# An antibody Fv against a PC4 domain protein, edit by edit

The target was a transcriptional coactivator p15 (PC4) C-terminal domain-containing protein from Novosphingobium, or possibly one domain of it: MSKHIIFERMHRGELLRVTQDTYKGTTFANFRRWYPKDGDWKAGSKGVTMPLDALPALTAALMAYHGLEVPDGLETGS

The starting binder was an antibody Fv: VH: QVQLQESGPGLVAPSQSLSITCTVSGFSLTNSWVNWVRQPPGKGLEWLGMILSAGSTYYNSALKSRLSISKDNSKSQVFLKMNSLHTDDTARYYCARLGGKGLDYWGQGTTVTVSS VL: DIVLTQSPASLSASVGETVTITCRASGNIYNSLAWYQQKQGKSPQLLVYYASRLADGVPSRFSGSGSGTQYSLKINSLQPDDFGSYYCQHFSDDLSTFGGGTKLEIK

Predicted complex (target, then binder):
Amino acid sequence: MSKHIIFERMHRGELLRVTQDTYKGTTFANFRRWYPKDGDWKAGSKGVTMPLDALPALTAALMAYHGLEVPDGLETGS
Amino acid sequence: QVQLQESGPGLVAPSQSLSITCTVSGFSLTNSWVNWVRQPPGKGLEWLGMILSAGSTYYNSALKSRLSISKDNSKSQVFLKMNSLHTDDTARYYCARLGGKGLDYWGQGTTVTVSS
Amino acid sequence: DIVLTQSPASLSASVGETVTITCRASGNIYNSLAWYQQKQGKSPQLLVYYASRLADGVPSRFSGSGSGTQYSLKINSLQPDDFGSYYCQHFSDDLSTFGGGTKLEIK
């Protein structure tokens, strides 16, 4: 299994992370809480996954929600 | 082995800018958070801010307008910039790694004196 | 911002005594509290993390406790090497703060 951290923040002593994960040959986006255990951070059971190719559309939606202009070349929907 | 080392200018004039470099080894900046902390002579520790693995930055609310933290992951370097220096900014400046165990590794610190 | 109030600001004690230093938070910090020791002229060193877990290499005569807004560091059977300054720090959110510190002098 491999992970690439896209986003993270601390909230109430836990991490919220967005990662690109690869598990058994499948790559996906993972939105998940992490909590401290035994001196490390451990991914918890609280979270959701989505297809990696959904991230461009989510990005565009979040930019629009914040009143930001969506850049040319950002793919939406597929 | 995890190491952090600060490098700064030593003496800086008031109203100028401070730039300090933290060089790290033994861990990746893509997997760890780095904090900046300062300590004025004879005083306590003051948290300045941090940069997270993915590049987000957070700053001490009282100092936010004057601070900028950035990094170069490929060079294993973290940068602190502070604008509009005052003599009250005279301190020892530390970088430290934030892991699941708090600030578990610290640099030795670098002293910055703000004086005419 | 969460404010950490340490007590006492300074403390004198004899070798072999037991001392307790407190750290009160202005809001819940969810056990995301660490304790540091700083000897004069040196960088701080982590003693306790997640309120009660000892860092590697820290003697068992140090212990941390607390929850919510009230936290303590206890040092049993003080040794000459224990004098210095002690700080608490929280990292319960994206903004962190330190307590004001406690200077421990050994009589």

The site comprised a target strand running from Ile5 to His11, the adjoining loop at Arg12 and Gly13, and a patch from Pro36 to Trp41. Below, binder residues are marked heavy or light, and unmarked residues belong to the target. Numbering is sequential along each chain and follows no antibody scheme.

All structures and outcomes here are computed predictions, unverified by experiment. Each step applied several edits to the parent, the best design up to that point, so explanations involving any single edit are inferences.

## The Arg12 loop and the Pro36 patch

Step 1 combined heavy p.Leu52Val, light p.Tyr30Thr and light p.Tyr49Phe. For this variant, predicted affinity declined sharply, and the starting design stayed the parent. Heavy Val52 still lay against Glu8, and light Phe49 against Gly39. In CDR-L1, light Thr30 traded packing against Arg12 for a hydrogen bond to its backbone, while light Ser92 lost its backbone hydrogen bonds with Arg12 and Gly13. Disturbing this loop may have outweighed new packing at Phe7, Arg9 and Met10.

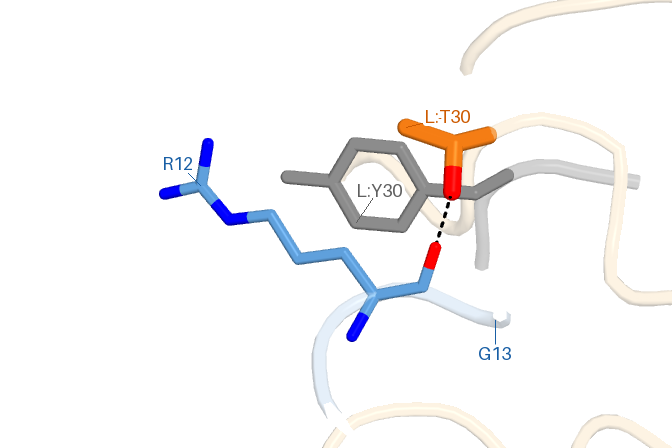
Light p.Tyr30Thr is shown near Arg12 and Gly13, with the old side chain gray, the new one orange and target residues blue. Only one of the repeated predictions is pictured each time, with dashes for its possible hydrogen bonds; the description keeps to bonds found in a majority of the models.

Step 2 introduced heavy p.Lys101Glu, light p.Tyr30His and light p.Tyr49Trp. Computationally, this design bound less favorably than the parent and was dropped. Heavy residue 101, in CDR-H3, moved from Gly39 to Trp41, light His30 stayed on Arg12, and light Trp49 reached Pro36 as well as Gly39. Light Ser92 again lost its backbone bonds, a plausible cost.

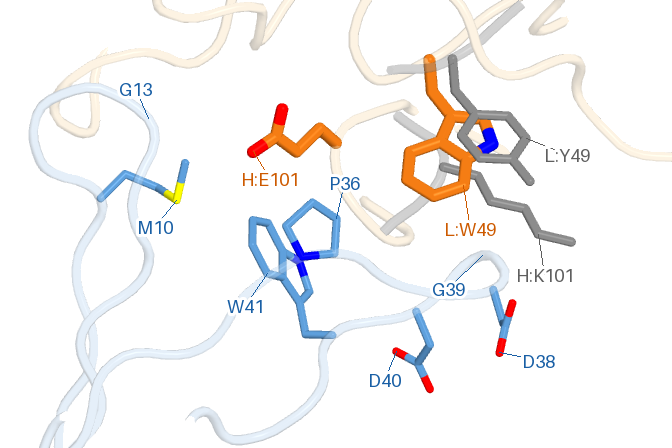
Light p.Tyr49Trp and heavy p.Lys101Glu are shown with Pro36, Gly39 and Trp41.

In step 3, when heavy p.Gly99Ser and light p.Tyr50Trp were modeled, the stability of the complex was essentially unaffected, so the parent stood. Heavy Ser99 only grazed Trp41, as glycine had. In CDR-L2, the larger ring of light Trp50 kept Pro36 and added Gly13 and Trp41, but touching more of the target brought no evident benefit.

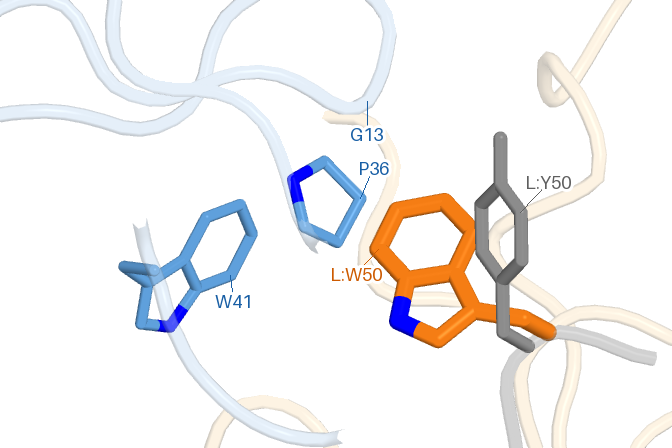
Light p.Tyr50Trp is shown with Gly13, Pro36 and Trp41.

Step 4 made heavy p.Leu52Ile, heavy p.Lys101Arg and light p.Tyr30Phe. After these edits, predicted affinity was lower, and none was kept. The three side chains still rested against Glu8, Gly39 and Arg12, respectively. The contacts did not explain why such conservative changes hurt.

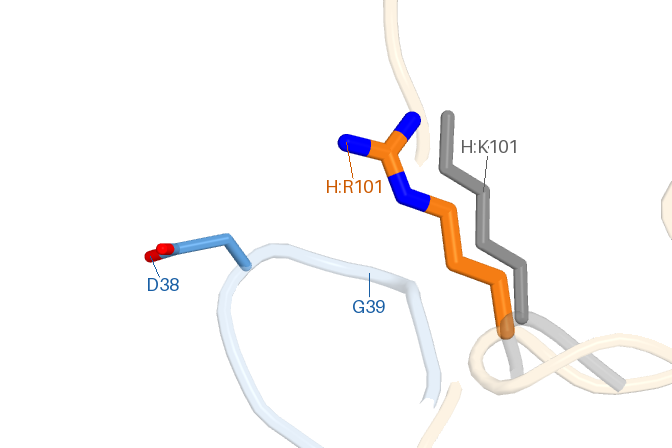
Heavy p.Lys101Arg is shown with Asp38 and Gly39.

## Polar contacts around Glu8, Arg9 and Arg12

Step 5 combined heavy p.Trp33Lys, light p.Arg53His and light p.Asp94Gln. Predicted affinity fell steeply, and the variant was discarded. Its position on the target was too uncertain to assign contacts. In the parent, heavy Trp33 in CDR-H1 hydrogen-bonded to Glu8 and covered Glu8, Met10 and Leu15, while light Arg53 and light Asp94 formed salt bridges with Asp38 and Arg9. Removing a broad ring and both complementary charges was probably too much.

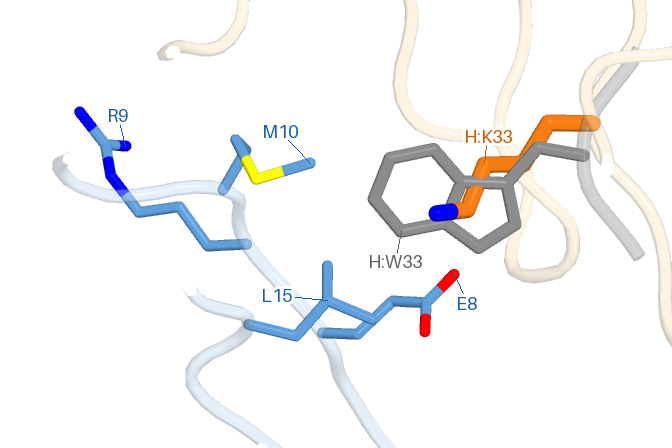
Heavy p.Trp33Lys is shown with Glu8, Met10 and Leu15.

Step 6 paired heavy p.Thr30Val with light p.Ser92Met. Computationally, the pair bound less well than the parent, which stayed. Heavy residue 30 still only brushed Ile5. In CDR-L3, light Met92 lay against Arg12 but gave up the backbone pairing with Arg12 and Gly13. Such bonds depend on loop shape, which a larger side chain can alter. New hydrogen bonds elsewhere, to Glu8, Gly13 and Trp41, apparently did not compensate.

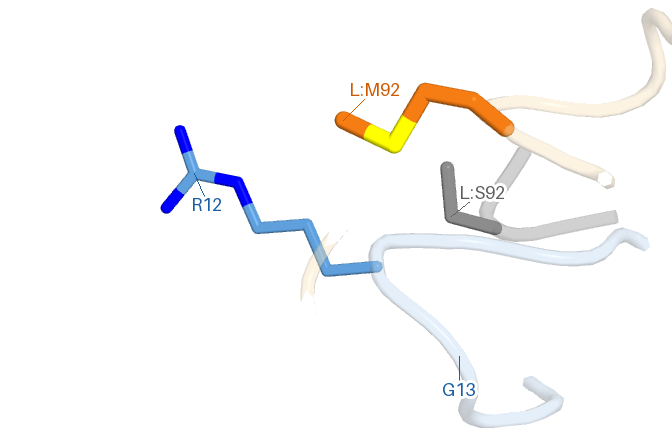
Light p.Ser92Met is shown with Arg12 and Gly13.

In step 7, when heavy p.Ser53Tyr and heavy p.Lys101His were modeled, the complex was destabilized, and both were dropped. In CDR-H2, heavy Tyr53 reached Ile5 and kept its backbone bond to Glu8, but lost the bond from serine's hydroxyl, a short donor well suited to a carboxylate. That loss may have mattered. Heavy His101 also left Gly39 to lie against Gly13, Pro36 and Trp41 and bond to the Gly13 backbone.

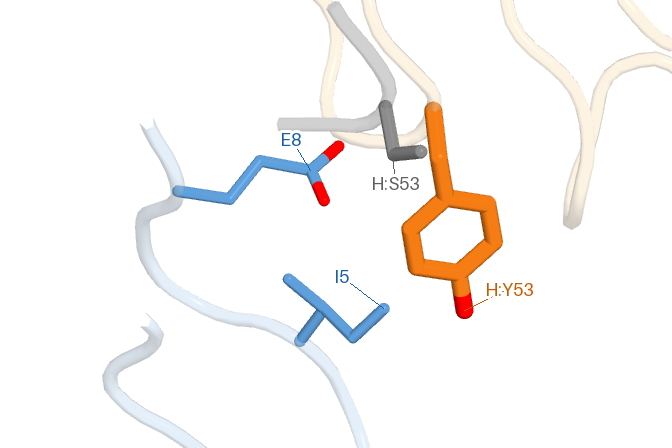
Heavy p.Ser53Tyr is shown with Ile5 and Glu8.

Step 8 made heavy p.Leu52His, heavy p.Ala54His and heavy p.Gly100Tyr. Afterward, predicted affinity was lower, and the parent stood. Heavy His52 exchanged packing against Glu8 for a bond to its backbone and contact with Arg9. From previously marginal positions, heavy His54 met Phe7 and Glu8, and heavy Tyr100 met Gly39, Asp40 and Trp41. However, heavy Ser53 lost its backbone bond to Glu8 and heavy Lys101 left Gly39, suggesting that the added bulk displaced neighbors.

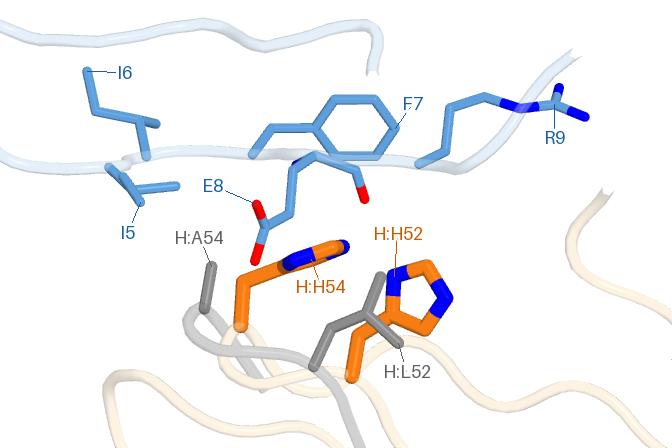
Heavy p.Ala54His and heavy p.Leu52His are shown along Ile5 to Arg9.

## The surface around Met10

Step 9 combined heavy p.Trp33Ile, heavy p.Gly99Thr and light p.Asp94Glu. For this variant, predicted affinity improved, and it became the parent. Heavy Ile33 still touched Glu8 and Leu15 but lacked tryptophan's hydrogen bond and Met10 contact. Heavy Met50, heavy Leu98 and light Glu94 now packed against Met10 instead. The longer acid also preserved the Arg9 salt bridge and the bond to the Met10 backbone, while heavy Thr99 merely skimmed Gly39 and Trp41. A better fit around hydrophobic Met10 may explain the gain, though no edit was isolated.

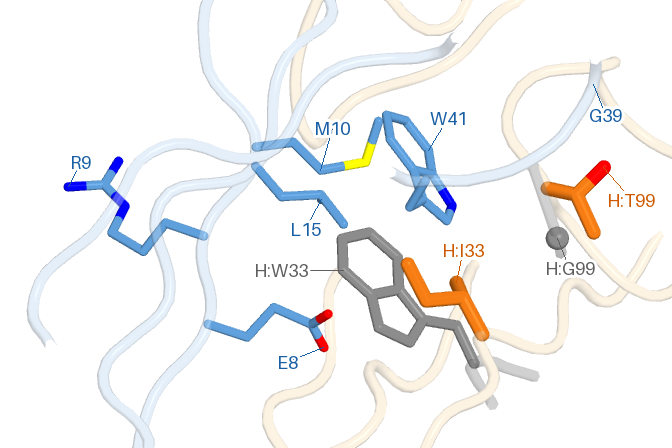
Heavy p.Trp33Ile and heavy p.Gly99Thr are shown with Glu8, Met10, Leu15, Gly39 and Trp41.

Step 10 introduced heavy p.Leu103Phe, light p.Phe91Tyr and light p.Glu94Asn. Computationally, binding compared unfavorably with that of the new parent, which was retained. Heavy residue 103 had no lasting target contact in either form. Neutral light Asn94 kept its packing and hydrogen bond but lost the salt bridge. Light Tyr91 only brushed Met10, where phenylalanine had packed, while heavy Met50 lost Met10 and light Tyr49 lost Gly39. Both charge and packing could have contributed.

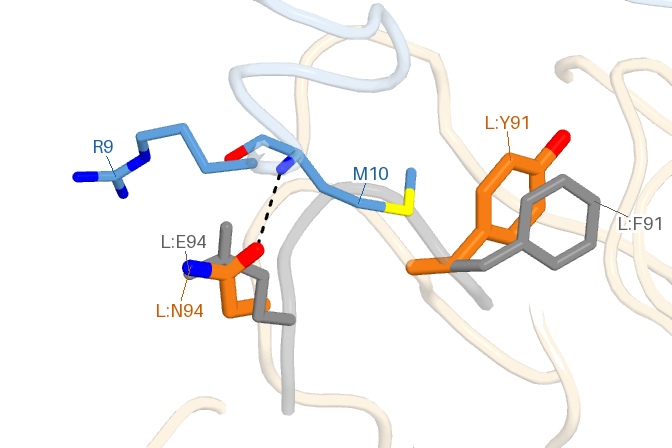
Light p.Glu94Asn and light p.Phe91Tyr are shown with Arg9 and Met10.

In step 11, when heavy p.Thr30Arg, light p.Asp93Ala and light p.Glu94Phe were modeled, the complex was strongly destabilized, and the edits were dropped. No reliable bound arrangement emerged. Heavy Thr30 and light Asp93 had scarcely touched Ile5 and Met10, respectively. That made light Phe94 the likeliest cause, since its ring could replace neither glutamate's salt bridge nor its hydrogen bond.

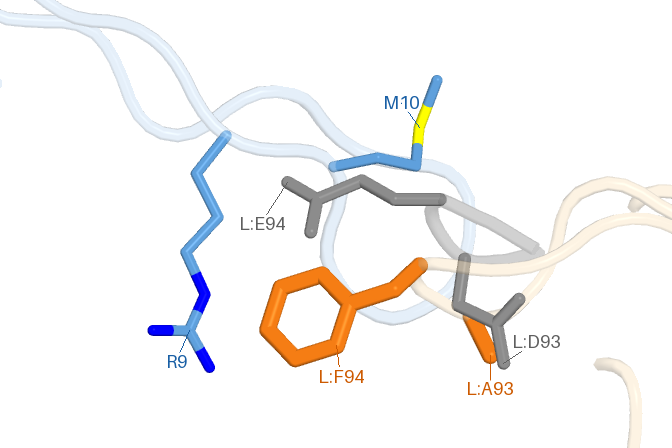
Light p.Glu94Phe and light p.Asp93Ala are shown with Arg9 and Met10.

Step 12 made heavy p.Leu98Trp and heavy p.Gly100Gln, both in CDR-H3. After these edits, expected affinity was far lower, and the parent stayed. Heavy Leu98 had rested on Met10, and heavy Gly100 had just reached the Pro36 patch. Larger side chains may have crowded these spots, but the variant could not be placed reliably enough to tell.

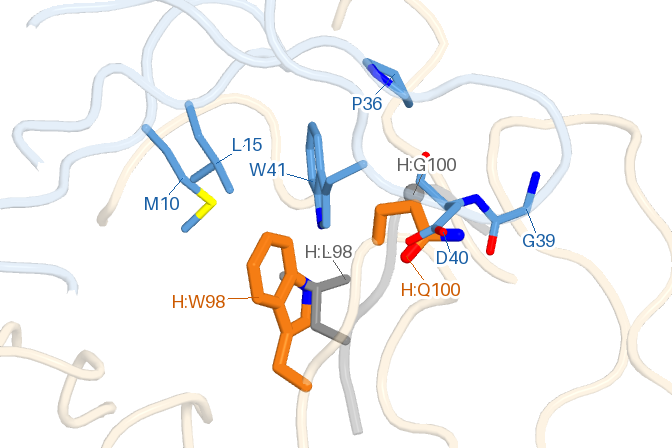
Heavy p.Gly100Gln and heavy p.Leu98Trp are shown with Met10, Leu15, Pro36 and Trp41.

Step 13 paired heavy p.Ile33Lys with heavy p.Thr99Asn. Predicted affinity declined greatly, and the variant was discarded. Where isoleucine had packed against Glu8 and Leu15, heavy Lys33 put a positive charge near Arg17. Heavy Asn99 gained a bond to the Gly39 backbone, while light Tyr30 lost one to Arg12. Repulsion from Arg17 was a plausible cause and would also fit step 5.

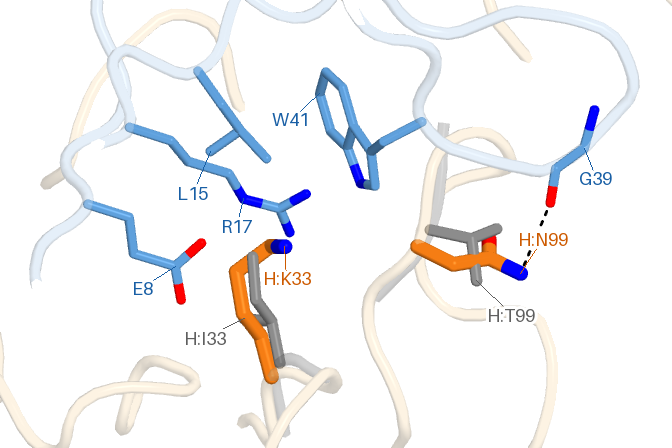
Heavy p.Ile33Lys and heavy p.Thr99Asn are shown with Glu8, Leu15, Arg17 and Gly39.

## CDR-H2 and the target strand

Step 14 introduced heavy p.Asn31Thr, heavy p.Leu52Phe and light p.Tyr30Phe. Computationally, this design bound comparably to the parent and did not replace it. Heavy residue 31 stayed at the fringe of Ile5 and Arg17, and heavy Phe52 stayed on Glu8. Light Phe30 still packed against Arg12 but had no hydroxyl to bond with it. Heavy Met50 and heavy Leu98 also lost Met10, so these contacts were either dispensable or offset in some unseen way.

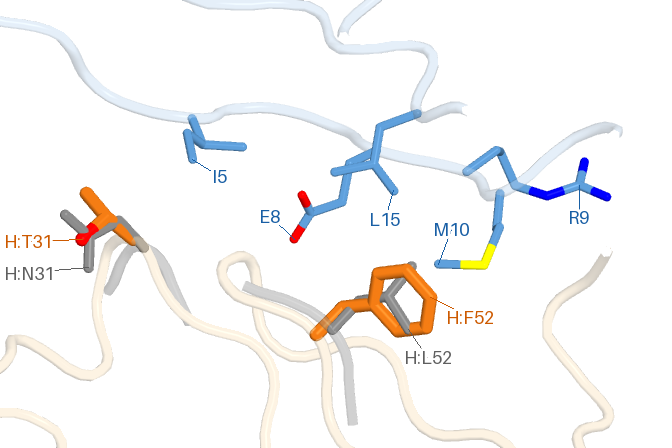
Heavy p.Leu52Phe and heavy p.Asn31Thr are shown with Ile5, Glu8 and Met10.

In step 15, when heavy p.Ser53Gly, heavy p.Ser56Gly and light p.Asp93Gly were modeled, the complex was severely destabilized, and the parent stood. Heavy Gly53 kept its backbone bond to Glu8 but lost the side-chain bond and Ile5 contact. Heavy Gly56 remained clear of the target, and light Gly93 remained marginal. Although heavy Ala54 gained a backbone bond to Glu8, heavy Leu98 left Met10, and light Glu94 lost its Arg9 packing and Met10 hydrogen bond. The flexible glycines may have loosened both loops.

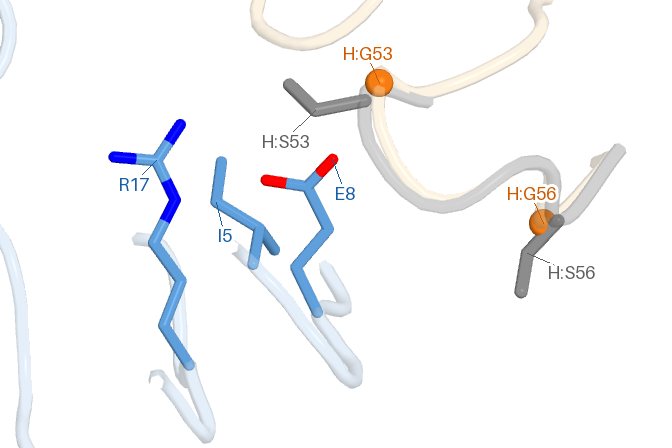
Heavy p.Ser53Gly and heavy p.Ser56Gly are shown with Ile5, Glu8 and Arg17.

Step 16 made heavy p.Ser56Leu and light p.Phe91Leu. Afterward, predicted affinity was higher, and both edits were carried forward. Heavy Leu56 reached Phe7, giving that ring a hydrophobic partner where serine had made no stable contact. Light Leu91 only grazed Met10 and Gly13, losing phenylalanine's packing, and light Glu94 lost its salt bridge. The Phe7 contact plausibly outweighed those losses, though neither edit was tried alone.

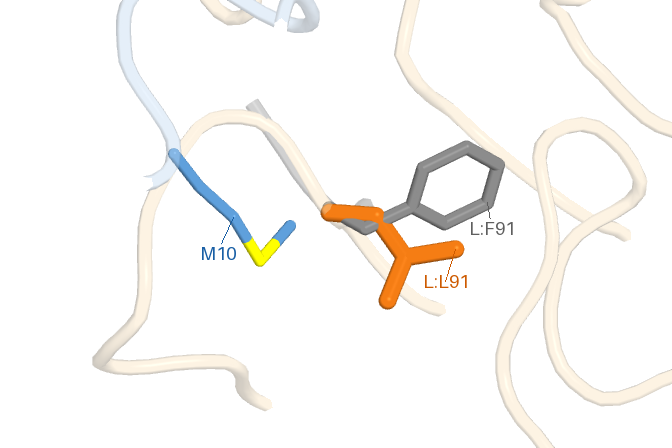
Light p.Phe91Leu is shown with Met10.

## CDR-H3 and CDR-L3

Step 17 combined heavy p.Gly100Ala, light p.Ala55Glu and the reversion light p.Leu91Phe. For this variant, predicted affinity improved, and it became the parent. Heavy Ala100 settled against Pro36, Gly39, Asp40 and Trp41, which glycine had only skimmed. A methyl group may have fitted where tyrosine and glutamine were too large. Light Phe91 regained its Met10 packing, and light residue 55 still had no lasting target contact. Elsewhere, heavy Ala54 met Phe7, and the salt bridges from light Arg53 to Asp38 and light Glu94 to Arg9 re-formed, so the gain had several possible sources.

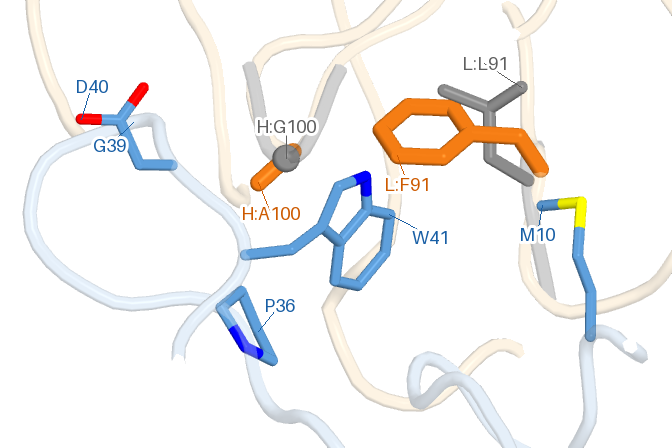
Heavy p.Gly100Ala and light p.Leu91Phe are shown with Met10, Pro36, Gly39, Asp40 and Trp41.

## The whole interface

The step 17 design was the best overall, with a confidently modeled interface and predicted binding far better than at the start. It carried heavy p.Trp33Ile, p.Ser56Leu, p.Gly99Thr and p.Gly100Ala, together with light p.Ala55Glu and p.Asp94Glu.

Its sequence was: VH: QVQLQESGPGLVAPSQSLSITCTVSGFSLTNSIVNWVRQPPGKGLEWLGMILSAGLTYYNSALKSRLSISKDNSKSQVFLKMNSLHTDDTARYYCARLTAKGLDYWGQGTTVTVSS VL: DIVLTQSPASLSASVGETVTITCRASGNIYNSLAWYQQKQGKSPQLLVYYASRLEDGVPSRFSGSGSGTQYSLKINSLQPDDFGSYYCQHFSDELSTFGGGTKLEIK

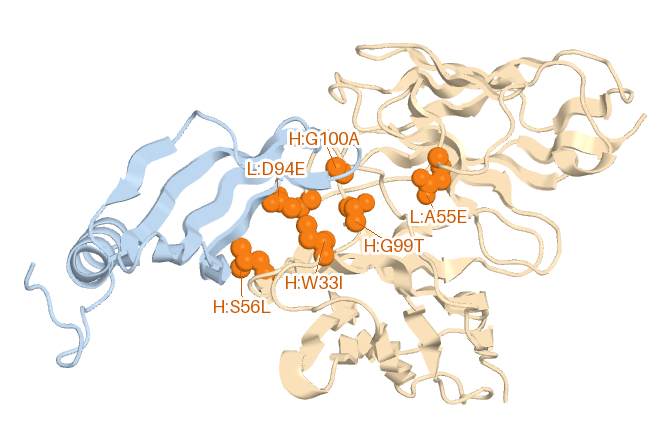
The final complex is shown with the target pale blue, the binder pale orange and side chains that differ from the start as orange spheres.

Along the target strand, the predictions favored hydrophobic packing beside well-placed polar groups. Heavy Leu56 and heavy Ala54 covered Phe7, heavy Ile33 and heavy Leu52 lay against Glu8, and heavy Met50, heavy Leu98 and light Phe91 surrounded Met10. The preferred polar partners were a small hydroxyl at heavy position 53 for Glu8 and an acid at light position 94 for Arg9.

At the Arg12 loop, they favored light Tyr30 and the backbone pairing of light Ser92. At the Pro36 patch, they favored a small side chain at heavy position 100, with heavy Lys101 and light Tyr49 on Gly39, an aromatic ring at light position 50, and light Arg53 opposite Asp38.

As far as grouped edits can show, the predictions argued against lysine at heavy position 33, bulky replacements at heavy positions 98 and 100, a neutral residue at light position 94, and several new glycines at once. Extra contacts seldom helped predicted binding when they came at the cost of the hydrogen bonds made by heavy Ser53 or light Ser92.